Q: The target is a DUF3168 domain-containing protein from Acinetobacter: MLNDYFALEDEIKKRIETEVPDIGEVLTPFFVESLFSMSPQNTAVAIIYVGDRVGESAANGRGTTVHQQWLVVLMIYDPTAQSGQTTNIRKLADPHIRNILKAMQGFRPNLVGVTPFVRVSAGVNFAGKAGRVYFPFLFESSFKT

The starting design is a 63-residue minibinder: MPEIKELLKEIEKLAKEKFPPGSPEADFIAIYLAYIKKMNIEVWDNNPILKEQLRKLIKALKQ

Structure prediction before any mutation:
Amino acid sequence: MLNDYFALEDEIKKRIETEVPDIGEVLTPFFVESLFSMSPQNTAVAIIYVGDRVGESAANGRGTTVHQQWLVVLMIYDPTAQSGQTTNIRKLADPHIRNILKAMQGFRPNLVGVTPFVRVSAGVNFAGKAGRVYFPFLFESSFKT
Amino acid sequence: MPEIKELLKEIEKLAKEKFPPGSPEADFIAIYLAYIKKMNIEVWDNNPILKEQLRKLIKALKQ
Repeated sequence: MLNDYFALEDEIKKRIETEVPDIGEVLTPFFVESLFSMSPQNTAVAIIYVGDRVGESAANGRGTTVHQQWLVVLMIYDPTAQSGQTTNIRKLADPHIRNILKAMQGFRPNLVGVTPFVRVSAGVNFAGKAGRVYFPFLFESSFKT
Repeated sequence: MPEIKELLKEIEKLAKEKFPPGSPEADFIAIYLAYIKKMNIEVWDNNPILKEQLRKLIKALKQ
């Protein structure tokens, strides 16, 4: 059982920082200083708690499985993007997307009693502006409370 | 109006005052708000953990 309901945040942050090369900054927006200290970057990843869903209860009714959901958002900035040039953005994003998915799918956090992360449908679209494009990915890990 | 909708509107307002339009900070907050707005508001309004995190974000944006 986790001692900190948000312990997965730091595990995700460390995983992205160690396994995904060439990310300018990894942000945890519920830590205010992360937002206020953000420097200009061509790439960034935000790690965002977006809630949970309650699953099955233990047989004796004392514990409930929680499926905790985390949004991982990749930002790619191409200052040379003009006139609907999407090919360069795709080239810039492709290795980061593949590396994020490789790092996160099946990742077992270094915490007792949590399941490996699985990718689930994000259901959110966001169109960037001025050469910025955002790629949201939603991951889920489960544990008993 | 559910409390969570009021919290989301306040965050949107404060973020626009704090960060330049089109900045990545503003965009990350907008993506987060868009995700929450797409979910069932009644379910989220009954989630005290999420509401507490939104209140903390509001406090930080007001600094």

Where do they meet?

A: The binder's second helix lies across target strands bearing I48, V50, V73 and Y134, while its first and fourth helices reach toward the target helix around F36. All structures and outcomes here come from computed assessments of the interface, not from experiments.

Q: Round 1 mutates the binder with D27Y+L61T. D27 contacts target F126 and hydrogen-bonds to Y134, while L61 grazes target F36. What happens?

A: Predicted affinity is much lower, and no reliable pose emerges. Tyrosine may be too bulky for the aspartate's place, though L61T could contribute.

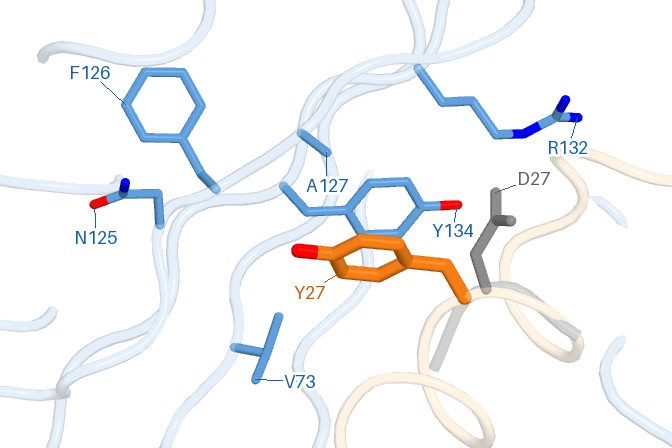
Binder D27Y near target F126 and Y134, with the old side chain gray, the new one orange and target residues blue. Each close-up shows one of several predicted models, with close polar atoms joined by dashes; a bond that most other predictions lack is treated as absent in the text.

Q: What about E25L, where the glutamate rests against target L35 and M38?

A: The score is essentially level, so the starting design remains the incumbent. Leucine touches the same pair, and its added hydrophobicity apparently buys nothing.

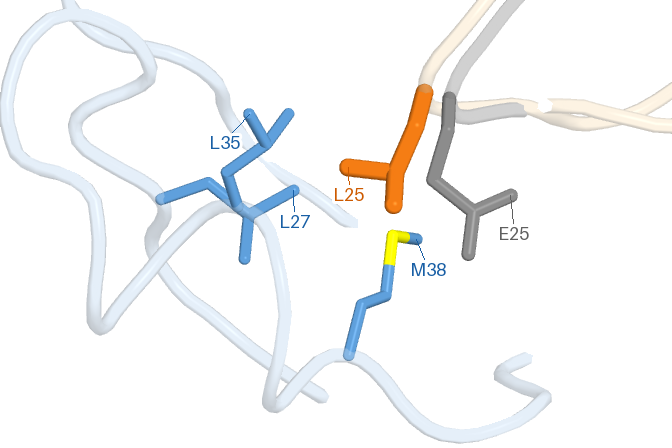
E25L beside target L27, L35 and M38.

Q: Round 3 is V43D, in the third helix, where valine has no lasting target contact.

A: It is superior by the score and becomes the incumbent. The aspartate makes no lasting contact either, but binder Q53 shifts from target F6 to Y49, hydrogen-bonding to its backbone. The benefit may be indirect.

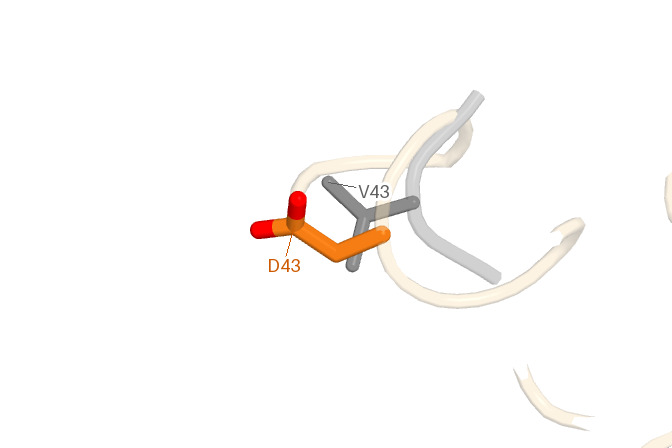
V43D, with no target residue close enough to draw.

Q: And A34S? That second-helix alanine only brushes target V124.

A: Predicted affinity falls sharply, with no dependable pose. A hydroxyl may be unwelcome beside the valine, and serine also supports a helix less well than alanine.

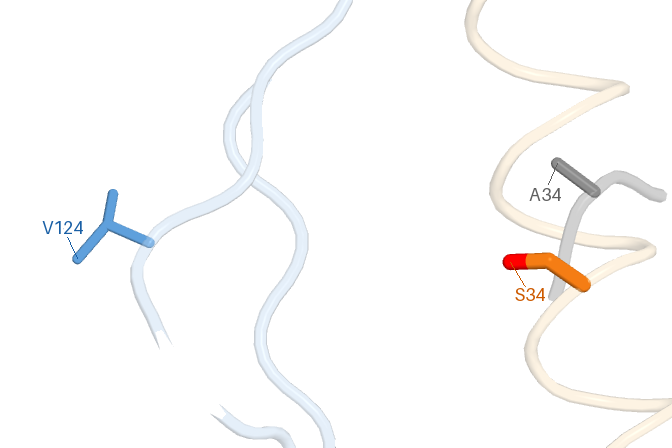
A34S next to target V124.

Q: Round 5 is F28E+M39Q+L61W. F28 nestles among target L27, L35, M38, A46, V73, M75 and Y134. M39 grazes target V50 and Q69, and L61 has no stable contact.

A: This is far inferior by the score, and its placement is uncertain. Burying a charge in that hydrophobic pocket is the likeliest cause, although the mutations are not separated.

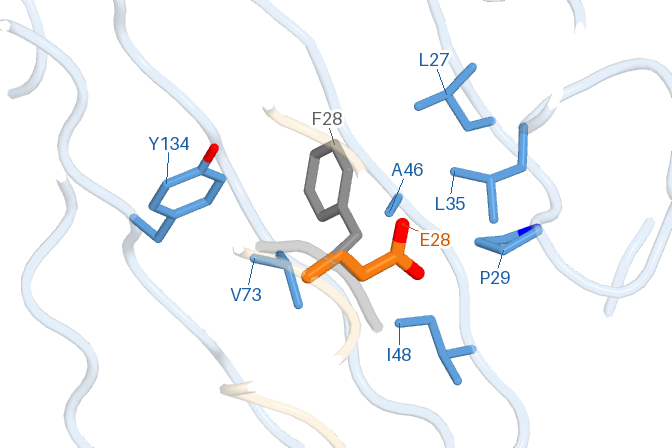
F28E overlaid on the incumbent's pose, among target L27, L35, A46, V73 and Y134.

Q: How does Y35V+M39R+N47S fare? Y35 covers target V50, L71, V124 and L138. M39 is as before, and N47 skims target Y49, G51 and D52.

A: Predicted affinity is higher, and all three carry forward. V35 keeps the tyrosine's partners except L138, which R39 takes over while hydrogen-bonding to target Q69 and the S121 backbone. S47 makes only light contact. The smaller valine may leave room for arginine, but the credit belongs to the set.

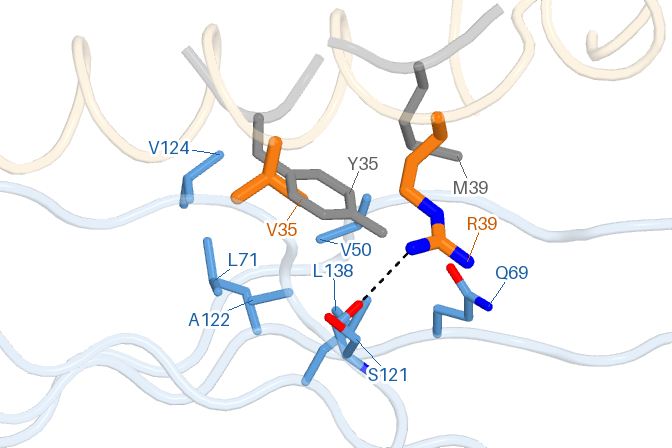
Y35V and M39R with target V50, Q69, L71, S121, V124 and L138.

Q: Round 7 is L57V+L61A, in the fourth helix. L57 leans on target F30, and L61 has no regular partner.

A: Predicted affinity hardly moves, and the incumbent stays. V57 meets target L35 and F36, and A61 and the first helix also gather around F36, but binder Q53 loses its hydrogen bond. Gains and losses may cancel.

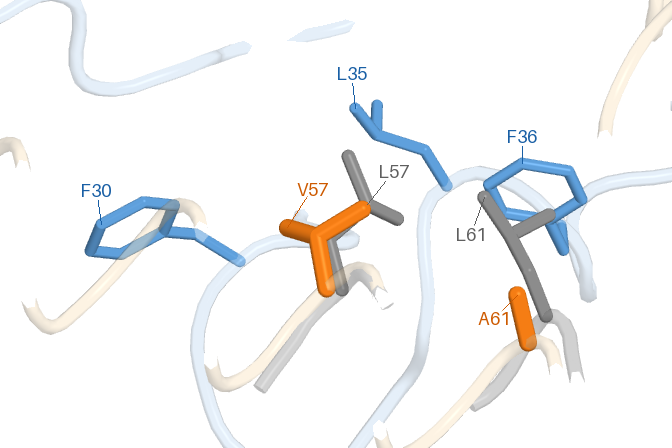
L57V and L61A near target F30, L35 and F36.

Q: What of E25R+F28A+R39Q? E25 now just grazes target M38, F28 fills its pocket, and R39 bonds to target Q69 and S121.

A: By the score, it is greatly inferior. R25 gains a hydrogen bond to the target's F36 backbone, but A28 reaches only M38, and Q39 loses the arginine's bonds. Emptying the pocket and loosening the loop probably both hurt.

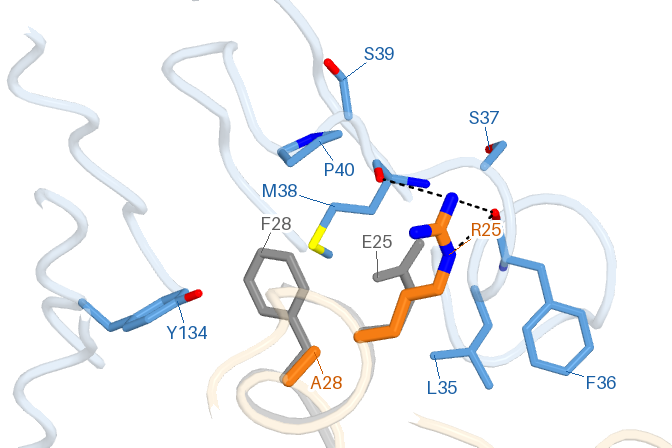
F28A and E25R near target L35, F36, M38 and Y134.

Q: Round 9 is P24I. This proline, early in the second helix, touches target R132.

A: The two are comparable by the score, so proline stays. Isoleucine contacts target M38 instead, seemingly an even trade.

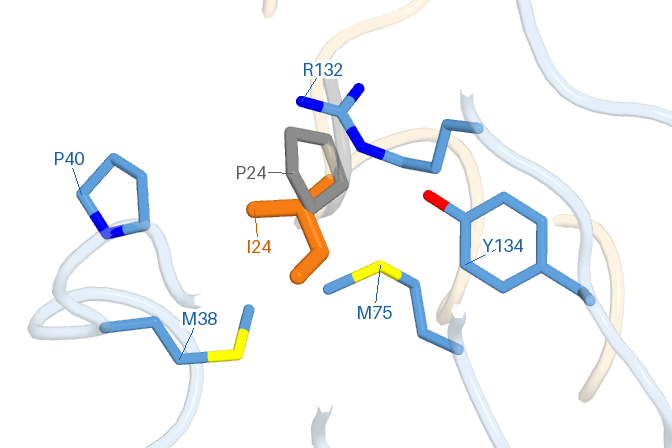
P24I with target M38, P40 and R132.

Q: And F28L+I49A? F28 occupies the hydrophobic pocket, while I49, in the fourth helix, touches target Y5, F6 and Y49.

A: Predicted affinity rises, making this the incumbent. L28 contacts target P29, A46, I48 and V73, A49 keeps all the isoleucine's partners, and binder L50 gains target G51. Leucine plausibly fills the pocket without the charge of glutamate or the void left by alanine, though the gain could come from I49A.

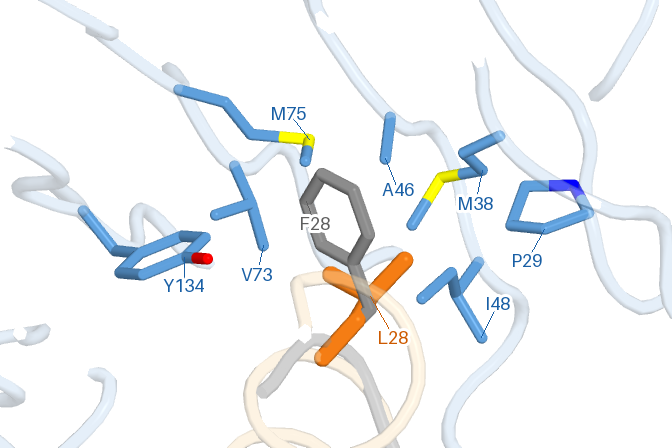
F28L among target P29, M38, A46, I48, V73 and M75.

Q: Round 11 is I4K+K38Q. I4, in the first helix, makes no consistent target contact, and K38 lies against target G123.

A: The pair is superior by the score and is kept. K4 still has no consistent contact, and Q38 only skims target A122, G123 and V124. However, binder R39 now hydrogen-bonds to the target backbone at V50 and D52. Removing the neighbouring positive charge may help it settle there.

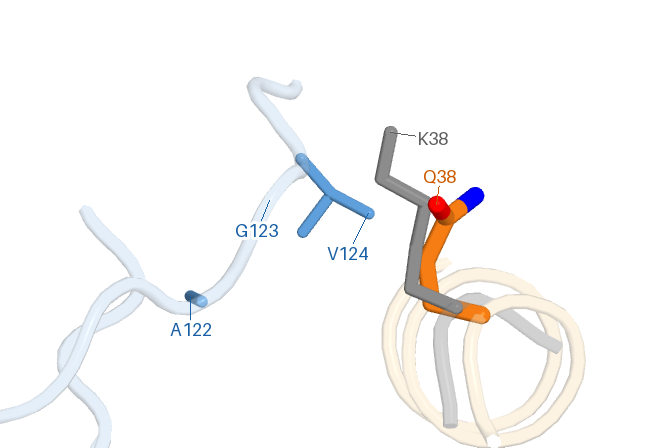
K38Q beside target A122, G123 and V124.

Q: What follows from F19K+S47N? Both are loop positions: F19 touches target F36, and S47 now hydrogen-bonds to the target's D52 backbone.

A: Predicted affinity is far lower. K19 still touches F36 and N47 bonds to target Y49 instead, while binder R39 loses its hold on V50, G51 and D52. That disruption may be responsible, as may losing the aromatic ring at 19.

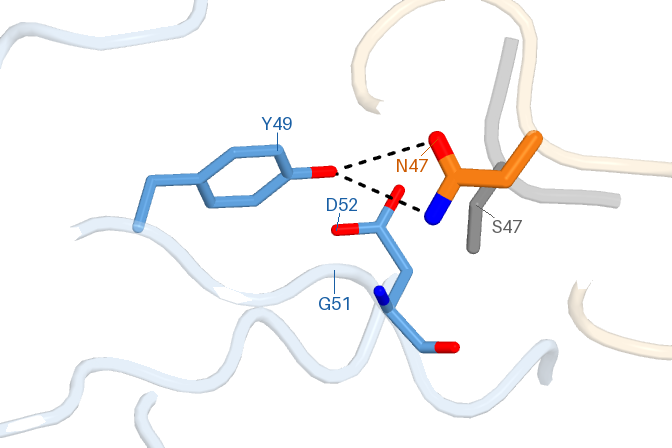
S47N near target Y49, G51 and D52.

Q: Round 13 is E25K+A60L. E25 contacts target M38, and A60 brushes target F36.

A: The variant is inferior by the score. K25 adds a hydrogen bond to the F36 backbone and L60 remains marginal, while binder P24 and E42 lose target M38 and V54, respectively. The new bond may come at the cost of packing elsewhere.

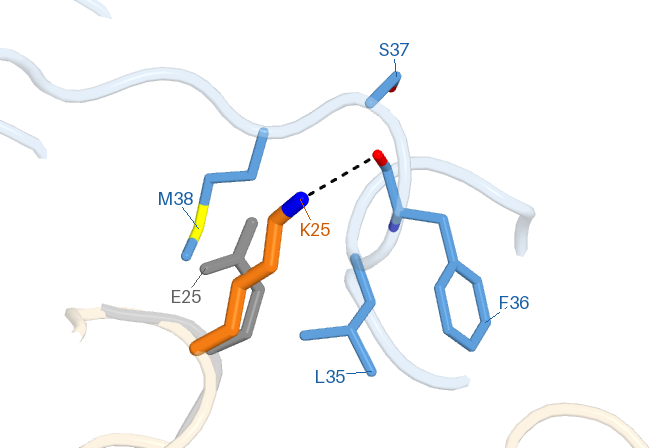
E25K with target L35, F36, S37 and M38.

Q: What about E25K+R39F? E25 again starts on target M38, and R39 bonds to target Q69 and the V50 and D52 backbone.

A: Predicted affinity is lower. K25 bonds to the F36 backbone again, but F39 keeps only target G51. A phenyl ring cannot replace arginine's hydrogen bonds, which likely matters, though E25K may share the blame.

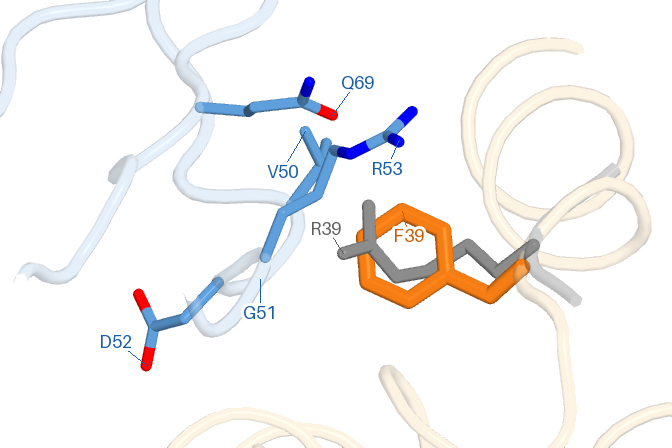
R39F beside target V50, G51, D52 and Q69.

Q: Round 15 is S23M+N46Y+L50F. S23 grazes target Y134, N46 touches target V54, and L50 lies along target Y49, V50 and G51.

A: It is markedly inferior by the score and yields no trustworthy pose. All three side chains grow, so crowding is plausible, but no contacts are available to identify a culprit.

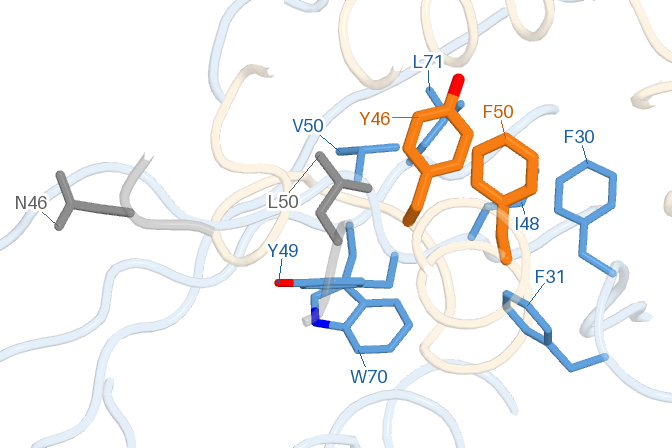
N46Y and L50F overlaid on the incumbent's pose, near target F30, I48, Y49 and V50.

Q: And D27N+L57W+Q63R? D27 holds target F126 and Y134, L57 touches target F30, and the terminal Q63 has no fixed partner.

A: Predicted affinity drops. N27 preserves the aspartate's contacts, W57 bonds to the target's F30 backbone and touches V32, and R63 forms a salt bridge with target E33. Binder A30 loses target F126, but the contacts do not clearly explain the decline.

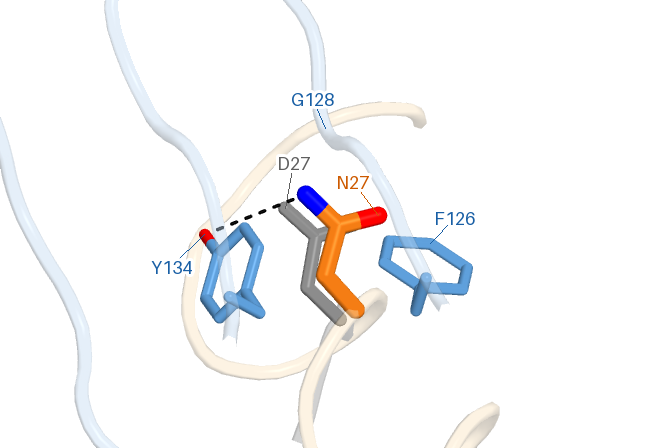
D27N with target F126, G128 and Y134.

Q: Round 17 is I31F+Y32A, midway along the second helix. I31 sits on target V73, F126 and Y134, and Y32 on target F30, I48 and V50.

A: This is far inferior by the score. F31 retains only Y134, A32 loses V50, and binder D27 and A30 both leave target F126. A bulge beside a hollow probably unseats the helix.

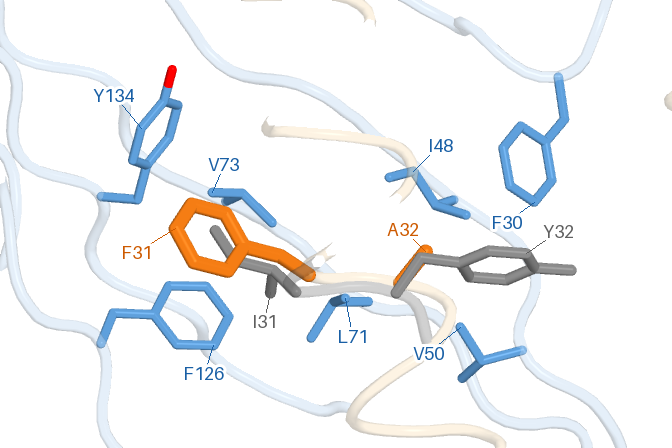
I31F and Y32A among target F30, I48, V50, V73, F126 and Y134.

Q: Which design is best overall?

A: The incumbent from round 11, carrying I4K+F28L+Y35V+K38Q+M39R+V43D+N47S+I49A. Its predicted affinity is much higher than the starting design's, and its interface is modelled with confidence.

Its sequence is: MPEKKELLKEIEKLAKEKFPPGSPEADLIAIYLAVIKQRNIEDWDNSPALKEQLRKLIKALKQ

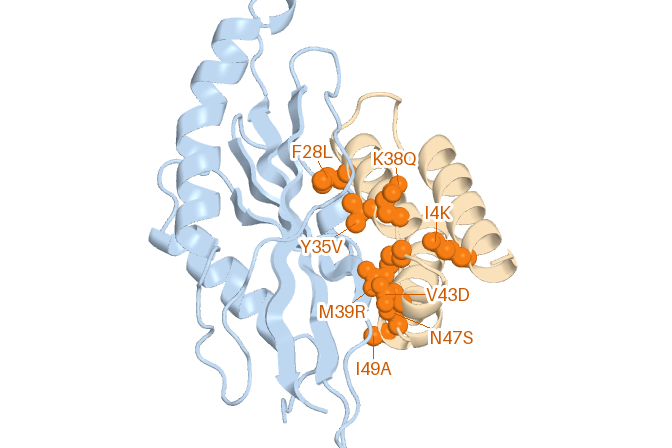
The final complex, with the target pale blue, the binder pale orange and side chains that differ from the start as orange spheres.

Q: What does this target want from a binder?

A: The predictions favor a second helix with closely fitted hydrophobic side chains: leucine at 28 in the target's A46/V73/M75 pocket, isoleucine at 31 on V73, F126 and Y134, tyrosine at 32 over F30, I48 and V50, and alanine at 34 and valine at 35 by V124.

Polar anchors flank that core. Binder D27 bonds to target Y134, while binder R39, D43, S47 and Q53 bond to the target backbone between Y49 and V54. Binder F19 on target F36 and binder L50 on target Y49 to G51 add packing.

The predictions argue against serine at 34. With less certainty, because these mutations came in groups, they also disfavor charge or a cavity at 28, extra bulk at 27, 31, 46 or 50, a positive charge at 25, and giving up F19, Y32, R39 or S47. Extra contacts around target F36 and E33 bring no predicted gain in these variants.